The target was a polymerase nucleotidyl transferase domain-containing protein from Pseudomonadota.

Target sequence: MKKSAADLLNAHLATISEACERFDVQTLGLFGSGATGSFEPGSSDLDFLVTFKPEAARRAFDNFFGLSERLEEILGRKVDLVTAQSIRNPYLRREVEQSLVPVYAANTTEVVG

Starting minibinder sequence: MSEEERLRAELERLYREVMERIEEKKKTASEEEREELDQLRRQLIRLYEQKPSDKKAVSFYKWQLDILQ

The two are predicted to dock like this:
Amino acid sequence: MKKSAADLLNAHLATISEACERFDVQTLGLFGSGATGSFEPGSSDLDFLVTFKPEAARRAFDNFFGLSERLEEILGRKVDLVTAQSIRNPYLRREVEQSLVPVYAANTTEVVG
Amino acid sequence: MSEEERLRAELERLYREVMERIEEKKKTASEEEREELDQLRRQLIRLYEQKPSDKKAVSFYKWQLDILQ
């Protein structure tokens, strides 16, 4: 039986969104094996691409590691965070963009205003 | 080379680069900016000492290098 990281995330979207708001996240996306549906529950870390709001830089350490810790609590597993600003390898950037599954965006969290 | 050894080597390179960038920025920094840079420096040193082969530490260092351009 295949398990999907998307199913795991969907069960916790409200709590993930609350964490993203708390830590000044602009966007959060899942990439890598979790995004492709090849997720193995006992062995796979979840890889997230994060973009922070500009004001997040004032408390960068707290926002980055606080988000990571909270996501691990919510999802019950190890997570890795990669900031979009830190990707310099064009091959890696292309792979991330091709597999990216959006999870949170500050401007699109509401359907009707 | 193992993934742990690769991450350790990469973090060491980033550490040298970010510390140089901070020192360069301090040459023209205001007193307030210098205090902020010193705080960042202390946080980065602590992170390096505590997690010398961690993927998140590498990602955080890369983010700070981008900010410090």
């Amino acid at each position: 039986m295949k398990k999907s990281a998307a199913d795991l995330l969907n069960a916790h979207l409200a709590t993930i969104s609350e964490a993203c708001e708390r830590f000044d996240v602009q966007t959060l996306g899942l990439f890598g094996s979790g995004a492709t549906g090849s997720f193995e529950p006992g062995s796979s870390d979840l890889d997230f691409l994060v973009t922070f709001k500009p004001e997040a830089a004032r408390r960068a350490f707290d926002n980055f590691f606080g988000l990571s810790e909270r996501l691990e609590e919510i999802l019950g597993r190890k997570v890795d965070l990669v900031t979009a600003q830190s990707i310099r390898n064009p091959y890696l950037r292309r792979e991330v963009e091709q597999s990216l599954v959006p999870v949170y965006a500050a401007n699109t969290t509401e359907v009707v205003g | 080379m193992s993934e742990e050894e690769r991450l350790r080597a990469e973090l060491e390179r980033l550490y040298r680069e970010v510390m140089e960038r901070i020192e360069e920025k301090k040459k023209t920094a205001s007193e307030e900016e210098r205090e902020e840079l010193d705080q960042l420096r202390r946080q980065l040193i602590r992170l390096y000492e505590q997690k010398p082969s961690d993927k998140k530490a590498v990602s955080f260092y890369k983010w700070q290098l981008d900010i410090l351009q």

All structures and changes in binding described here were computed, not measured.

The first mutant combined L47S and F60L. In the starting design, which served as the initial reference, binder Leu47 lay against target Phe65, and binder Phe60 sat among target Ala60, Phe61, Phe64 and Phe65. In the prediction, the pair seemed to hurt binding severely, and no reliable bound arrangement emerged. Both edits reduced the nonpolar surface facing an aromatic patch, a plausible cause, although their contributions could not be separated.

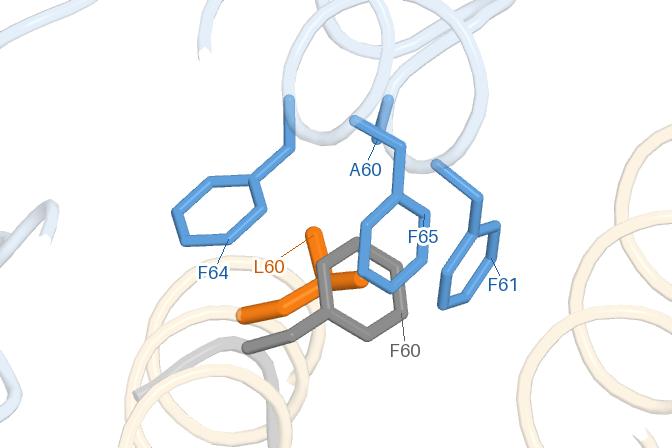
Binder edit F60L beside target Ala60, Phe61, Phe64 and Phe65, with the old side chain in gray, the new one in orange and target residues in blue. Throughout, dashed lines are the polar contacts of just the one model drawn; the text counts only contacts that most of the models share.

W63A replaced the binder's Trp63, which rested in the third helix against target Phe52, Ala60, Phe64 and Thr83. The predicted result was a large regression from the reference. Ala63 retained only the contact with Thr83, and binder Ser59 also lost touch with target Phe64. A methyl group probably could not cover the largely hydrophobic surface that the indole ring had occupied.

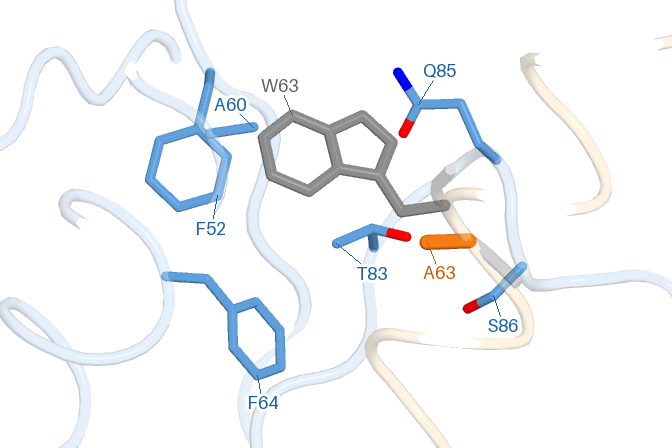
Binder edit W63A with target Phe52, Ala60, Phe64 and Thr83.

E36I and S59N were made together. Binder Glu36, in the second helix, grazed target Arg58, while binder Ser59, in the third, contacted target Phe64 and hydrogen-bonded to the backbone of target Leu81. The computed verdict was beneficial, and this mutant became the reference.

Asn59 kept the backbone bond but not the Phe64 contact, and Ile36 made no persistent contact. Binder Lys56 now leaned on target Ser68, giving up its hydrogen bond to that residue and its contact with Phe64, and binder Lys62 left target Ser86. The asparagine amide may have suited the Leu81 backbone better, but the contacts did not clearly explain the gain, and neither edit could be credited alone.

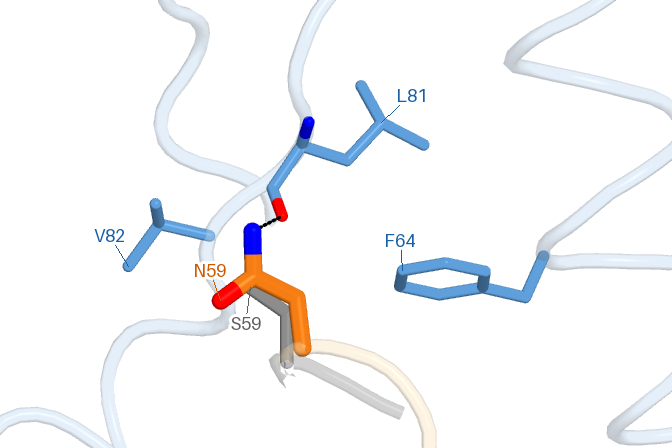
Binder edit S59N with target Phe64, Leu81 and Val82.

W63A was then made in the new reference, where binder Trp63 still contacted target Phe52, Ala60, Phe64 and Thr83. Its effect on predicted binding was detrimental. This time Ala63 touched only Phe64; binder Ile36 reached target Arg58, and binder Lys56 moved off target Ser68. The penalty was smaller than before, but the loss in both backgrounds suggested that the site needed the broad surface of the ring.

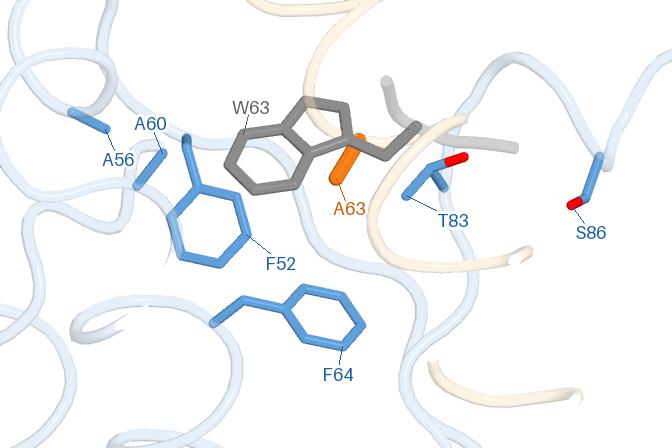
Binder edit W63A with target Phe52, Ala56, Ala60, Phe64, Thr83 and Ser86.

The next mutant carried Q43W and W63L. Binder Gln43, in the second helix, had rested on target Phe61, and binder Trp63 had filled the site around target Phe52 and Phe64. The pair was predicted to underperform the reference by a wide margin, and the binder could not be placed with confidence. Leucine may have been too small to replace the indole, or tryptophan may have fitted poorly beside Phe61.

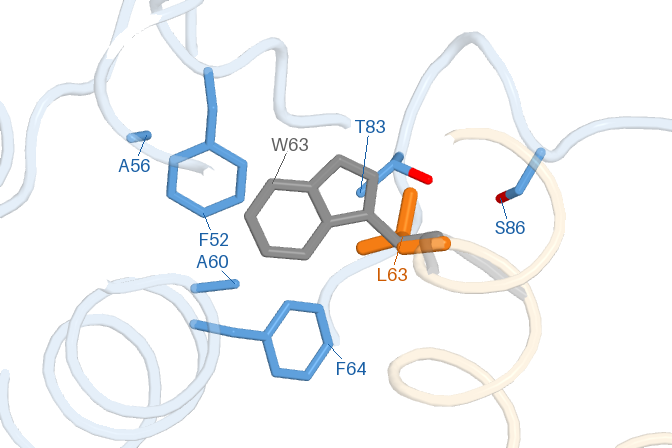
Binder edit W63L, overlaid on the earlier design's pose, with target Phe52, Ala60, Phe64 and Thr83.

F60W and Q64A altered positions one turn apart on the binder's third helix. Phe60 had nestled in the patch formed by target Ala60, Phe61, Phe64 and Phe65, whereas binder Gln64 only brushed target Ala60. The modelled mutant appeared to bind far less well and had no dependable docking position. Because Gln64 was peripheral, crowding by the larger ring at position 60 was the likelier explanation, though it was not tested alone.

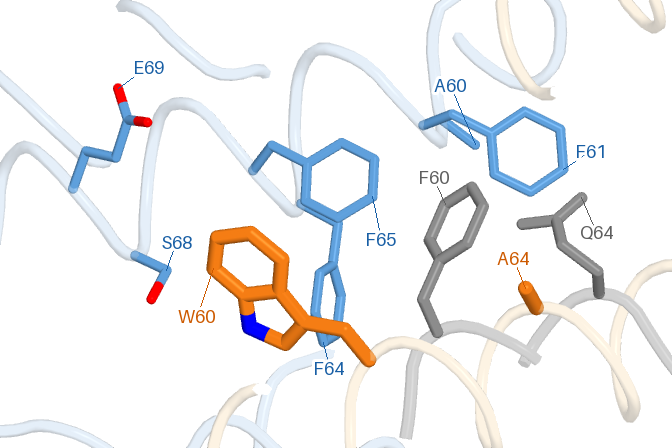
Binder edits F60W and Q64A with target Ala60, Phe61, Phe64, Phe65, Ser68 and Glu69.

N59R and W63F replaced binder Asn59, which hydrogen-bonded to the target Leu81 backbone, and binder Trp63, which lay against target Phe52, Ala60, Phe64 and Thr83. Predicted binding fell far below that of the reference, and the geometry of the complex was uncertain. Arginine may have been too long for the close approach to the target strand, while phenylalanine preserved aromatic character but covered less area than tryptophan.

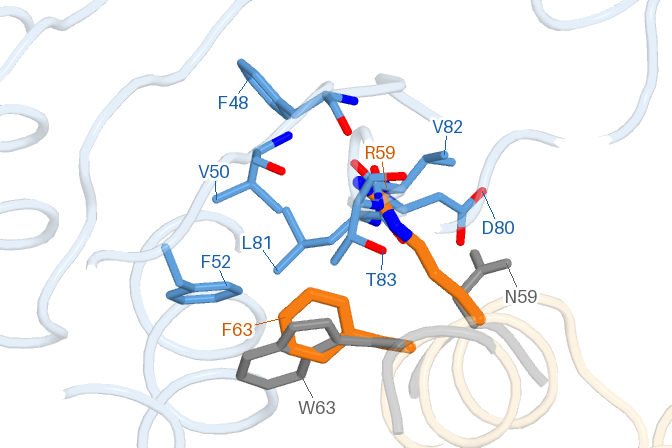
Binder edits W63F and N59R, overlaid on the earlier design's pose, with target Phe48, Val50, Phe52, Asp80, Leu81, Val82 and Thr83.

F60G and D66G removed the side chains of binder Phe60, seated in the target's aromatic patch, and binder Asp66, which touched target Gln85. The computed verdict was strongly detrimental, with no well-defined complex. Loss of the phenyl ring would have left the patch uncovered. Glycine also favors helices poorly, so the pair may have loosened the helix that carried most of the interface.

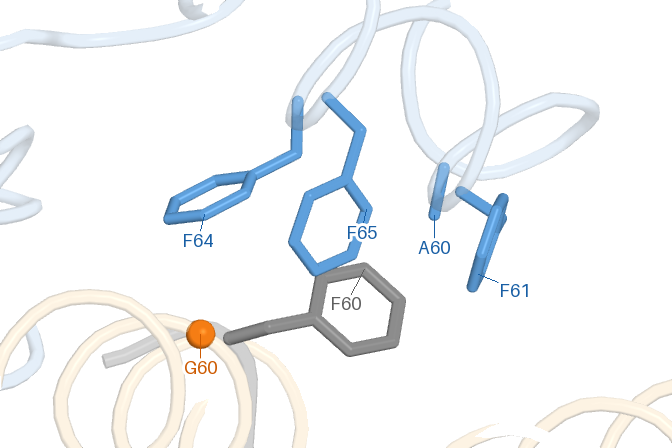
Binder edit F60G, overlaid on the earlier design's pose, with target Ala60, Phe61, Phe64 and Phe65.

K56R was paired with F60Y. Binder Lys56 contacted target Ser68, formed a salt bridge with target Glu72 and hydrogen-bonded to the target Val79 backbone; binder Phe60 faced the target's phenylalanine cluster. The predicted effect on binding was highly unfavorable, and no trustworthy pose was obtained. Although both edits were chemically conservative, the tyrosine hydroxyl may have been buried without a partner, or the bulkier guanidinium may not have reproduced the lysine's contacts.

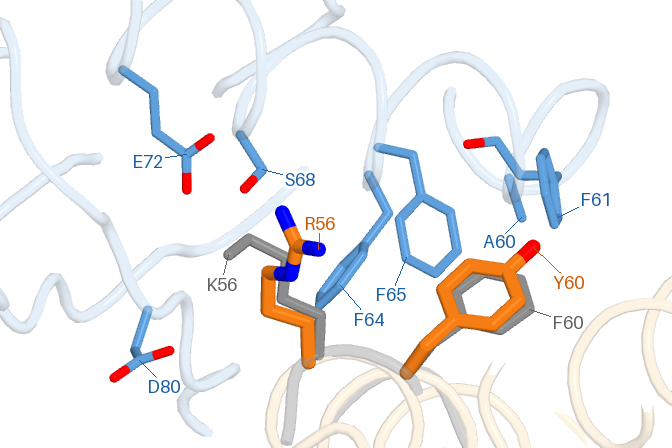
Binder edits K56R and F60Y, overlaid on the earlier design's pose, with target Phe61, Phe64, Phe65, Ser68, Glu72 and Asp80.

D66A changed binder Asp66, near the end of the third helix, where it touched target Gln85. The mutant was predicted to outperform the reference by a wide margin and replaced it, carrying E36I and S59N forward. Ala66 contacted both Gln85 and Ser86 of the target. The aspartate had formed no salt bridge, so its removal probably avoided the cost of partly burying a charge. Alanine's strong preference for helices may also have helped.

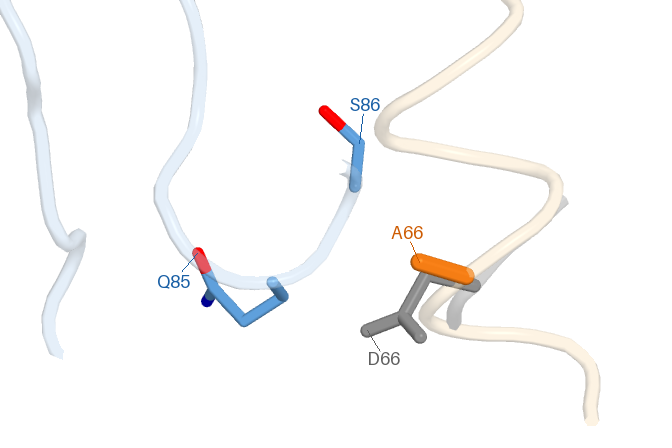
Binder edit D66A with target Gln85 and Ser86.

I36L and K55E followed. Binder Ile36 made only glancing contact with target Arg58, whereas binder Lys55 lay against target Asp80 and formed a salt bridge with it. In the prediction, the pair seemed to weaken binding sharply. Leu36 settled against Arg58, but Glu55 placed a negative charge close to Asp80, and binder Gln43 lost its contact with target Phe61. Turning an attraction into a repulsion was the most likely cause, although I36L could not be excluded.

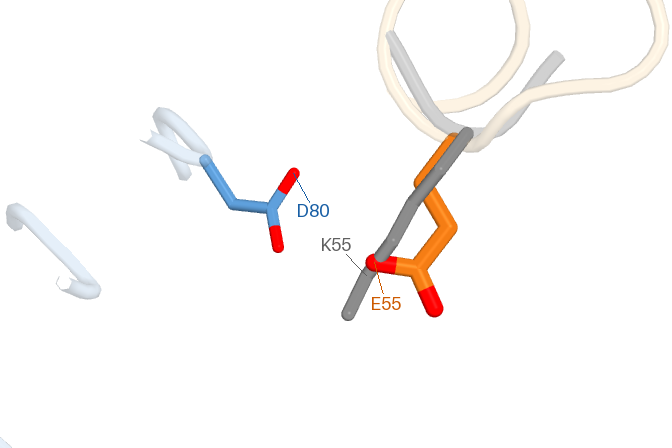
Binder edit K55E with target Asp80.

F60K and W63F changed the binder's central aromatic residues, Phe60 against target Phe61 and Phe65 and Trp63 against target Phe52 and Thr83, both also touching target Ala60 and Phe64. The computed outcome was a steep regression from the reference, and the binding mode was unresolved. Lysine would have brought a charge into a nonpolar patch, while the smaller ring at position 63 probably filled the adjoining site less completely.

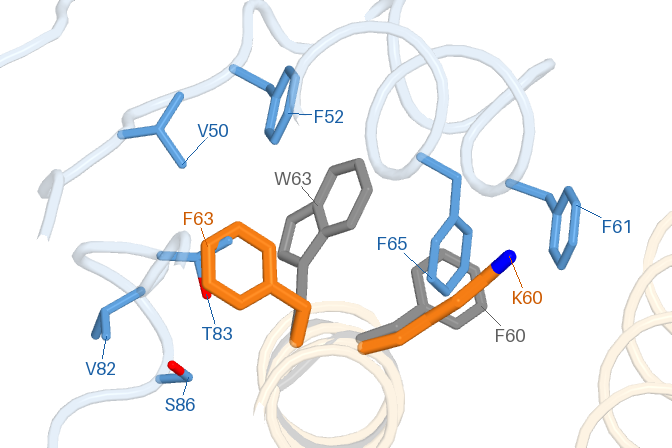
Binder edits W63F and F60K, overlaid on the earlier design's pose, with target Val50, Phe52, Phe61, Phe65, Val82 and Thr83.

I67L altered binder Ile67, which lightly touched Ala57 in a target loop. The predicted verdict was inconsequential, and the reference was kept. Leu67 skimmed target Ala57 and Gln85 without packing firmly on either. At the rim of the interface, exchanging aliphatic side chains of equal size apparently mattered little.

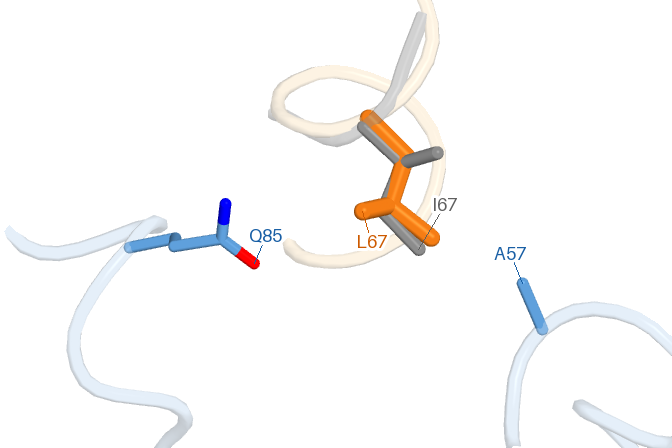
Binder edit I67L with target Ala57 and Gln85.

I36L was next combined with F60L. Binder Ile36 had been at the fringe of target Arg58, and binder Phe60 among target Ala60, Phe61, Phe64 and Phe65. The effect on modelled binding was severely detrimental, leaving no credible bound position. F60L had now accompanied a large loss with different partner edits, suggesting that leucine could not reproduce the flat ring's packing. I36L had also appeared in an earlier loss, however, so the attribution remained tentative.

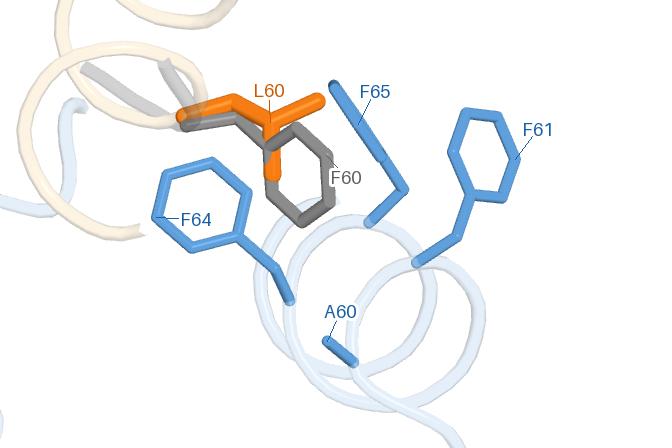
Binder edit F60L, overlaid on the earlier design's pose, with target Ala60, Phe61, Phe64 and Phe65.

Q43H replaced binder Gln43, whose side chain lay across target Phe61. The mutant was predicted to fall far short of the reference, and its placement on the target was unreliable. This single edit showed that the position was sensitive despite its modest contact. A rigid ring may fit beside Phe61 less well than flexible glutamine, which would also be consistent with the earlier mutant containing Q43W.

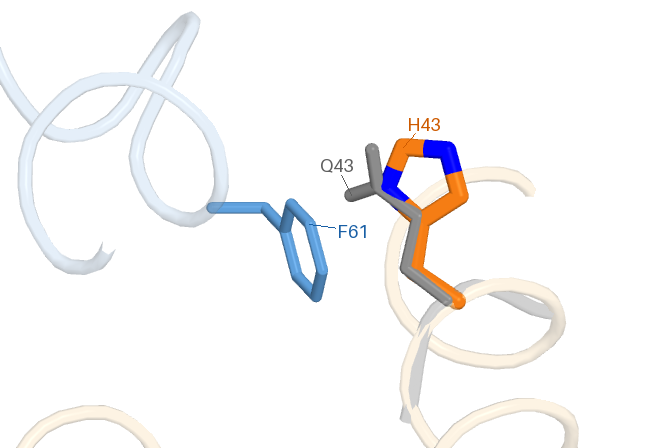
Binder edit Q43H, overlaid on the earlier design's pose, with target Phe61.

E33R and D38S replaced Glu33 and Asp38 in the binder's second helix, neither of which had a lasting contact with the target. In the prediction, the pair seemed to help binding, and both edits entered the reference. Arg33 and Ser38 likewise stayed clear of the target, although binder Ile36 now packed against target Arg58. Direct contacts did not explain the gain; a more positive net charge or a subtle shift of the helix may have contributed.

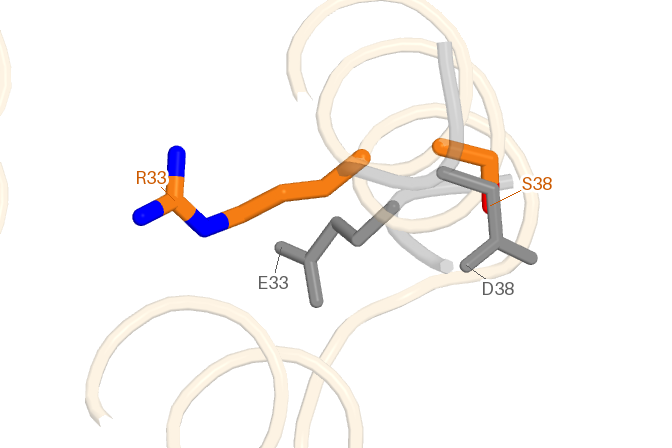
Binder edits E33R and D38S, with no target residue near enough to be drawn.

K55L and F60M replaced binder Lys55, the salt-bridge partner of target Asp80, and binder Phe60, which occupied the target's aromatic patch. Predicted binding regressed heavily from the reference, and no convincing complex was formed. Leucine could not pair with the carboxylate, and flexible methionine probably matched the phenylalanine cluster less well than a ring did. Either change could have accounted for the loss.

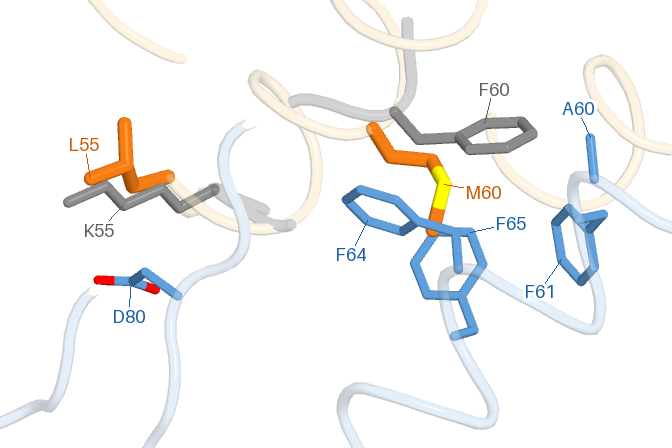
Binder edits F60M and K55L, overlaid on the earlier design's pose, with target Ala60, Phe61, Phe64, Phe65 and Asp80.

N59V changed binder Asn59, which hydrogen-bonded to the backbone of target Leu81. The computed verdict was detrimental. Val59 contacted target Phe64 but made no such bond; binder Trp63 gained a contact with target Gln85, and binder Lys55 no longer packed against target Asp80. The added packing apparently did not compensate for the backbone hydrogen bond that both serine and asparagine had supplied.

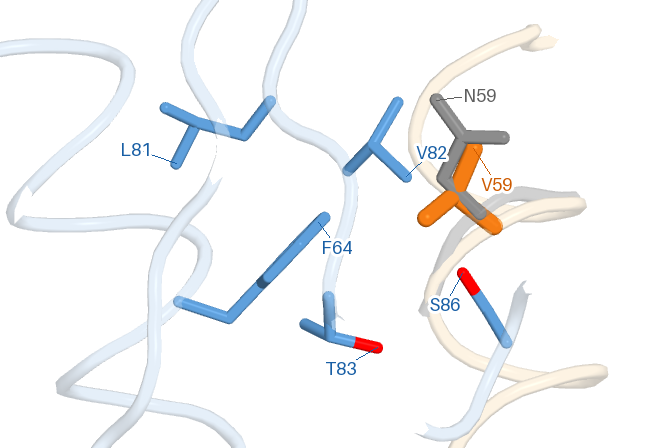
Binder edit N59V with target Phe64, Leu81, Val82, Thr83 and Ser86.

The best design overall carried E33R, E36I, D38S, S59N and D66A. It was predicted to bind far better than the starting design, and its interface was modelled with confidence.

Final minibinder sequence: MSEEERLRAELERLYREVMERIEEKKKTASEERREILSQLRRQLIRLYEQKPSDKKAVNFYKWQLAILQ

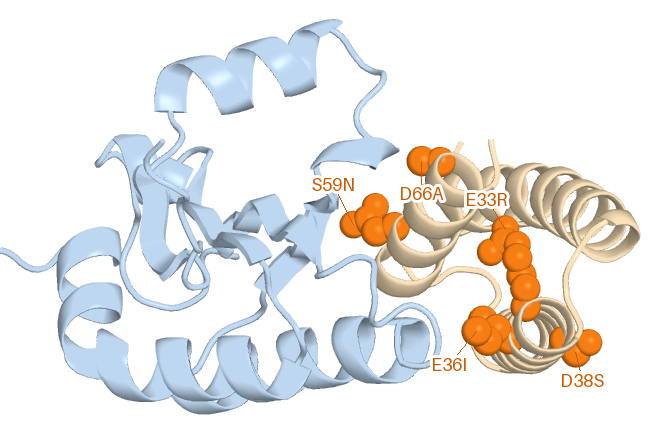
The final complex, with the target in pale blue, the binder in pale orange and side chains that differ from the start as orange spheres.

The predictions favored a binder that covered the target's hydrophobic surface with two aromatic residues from its third helix: Phe60 against target Ala60, Phe61, Phe64 and Phe65, and Trp63 against target Phe52, Ala60, Phe64 and Thr83. Every mutant that altered either fared worse, although only Trp63 was edited alone. The binder's second helix supported this core, with Leu47 on target Phe61 and Phe65, flexible Gln43 on target Phe61, Ile36 on target Arg58 and Gln39 hydrogen-bonded to the Arg58 backbone.

Around the core, the predictions favored binder lysines at 55 and 56, opposite target Asp80 and Glu72 respectively, and a compact polar residue at 59, such as asparagine, to bond with the target Leu81 backbone. A small, uncharged alanine at binder position 66, beside target Gln85 and Ser86, gave the clearest gain, while position 67 accepted either isoleucine or leucine. The changes to avoid, according to the predictions, were shrinking Trp63, placing a ring at 43, losing the hydrogen bond at 59 and retaining aspartate at 66. On the less direct evidence of paired edits, they also argued against replacing Phe60 or removing the positive charge at 55.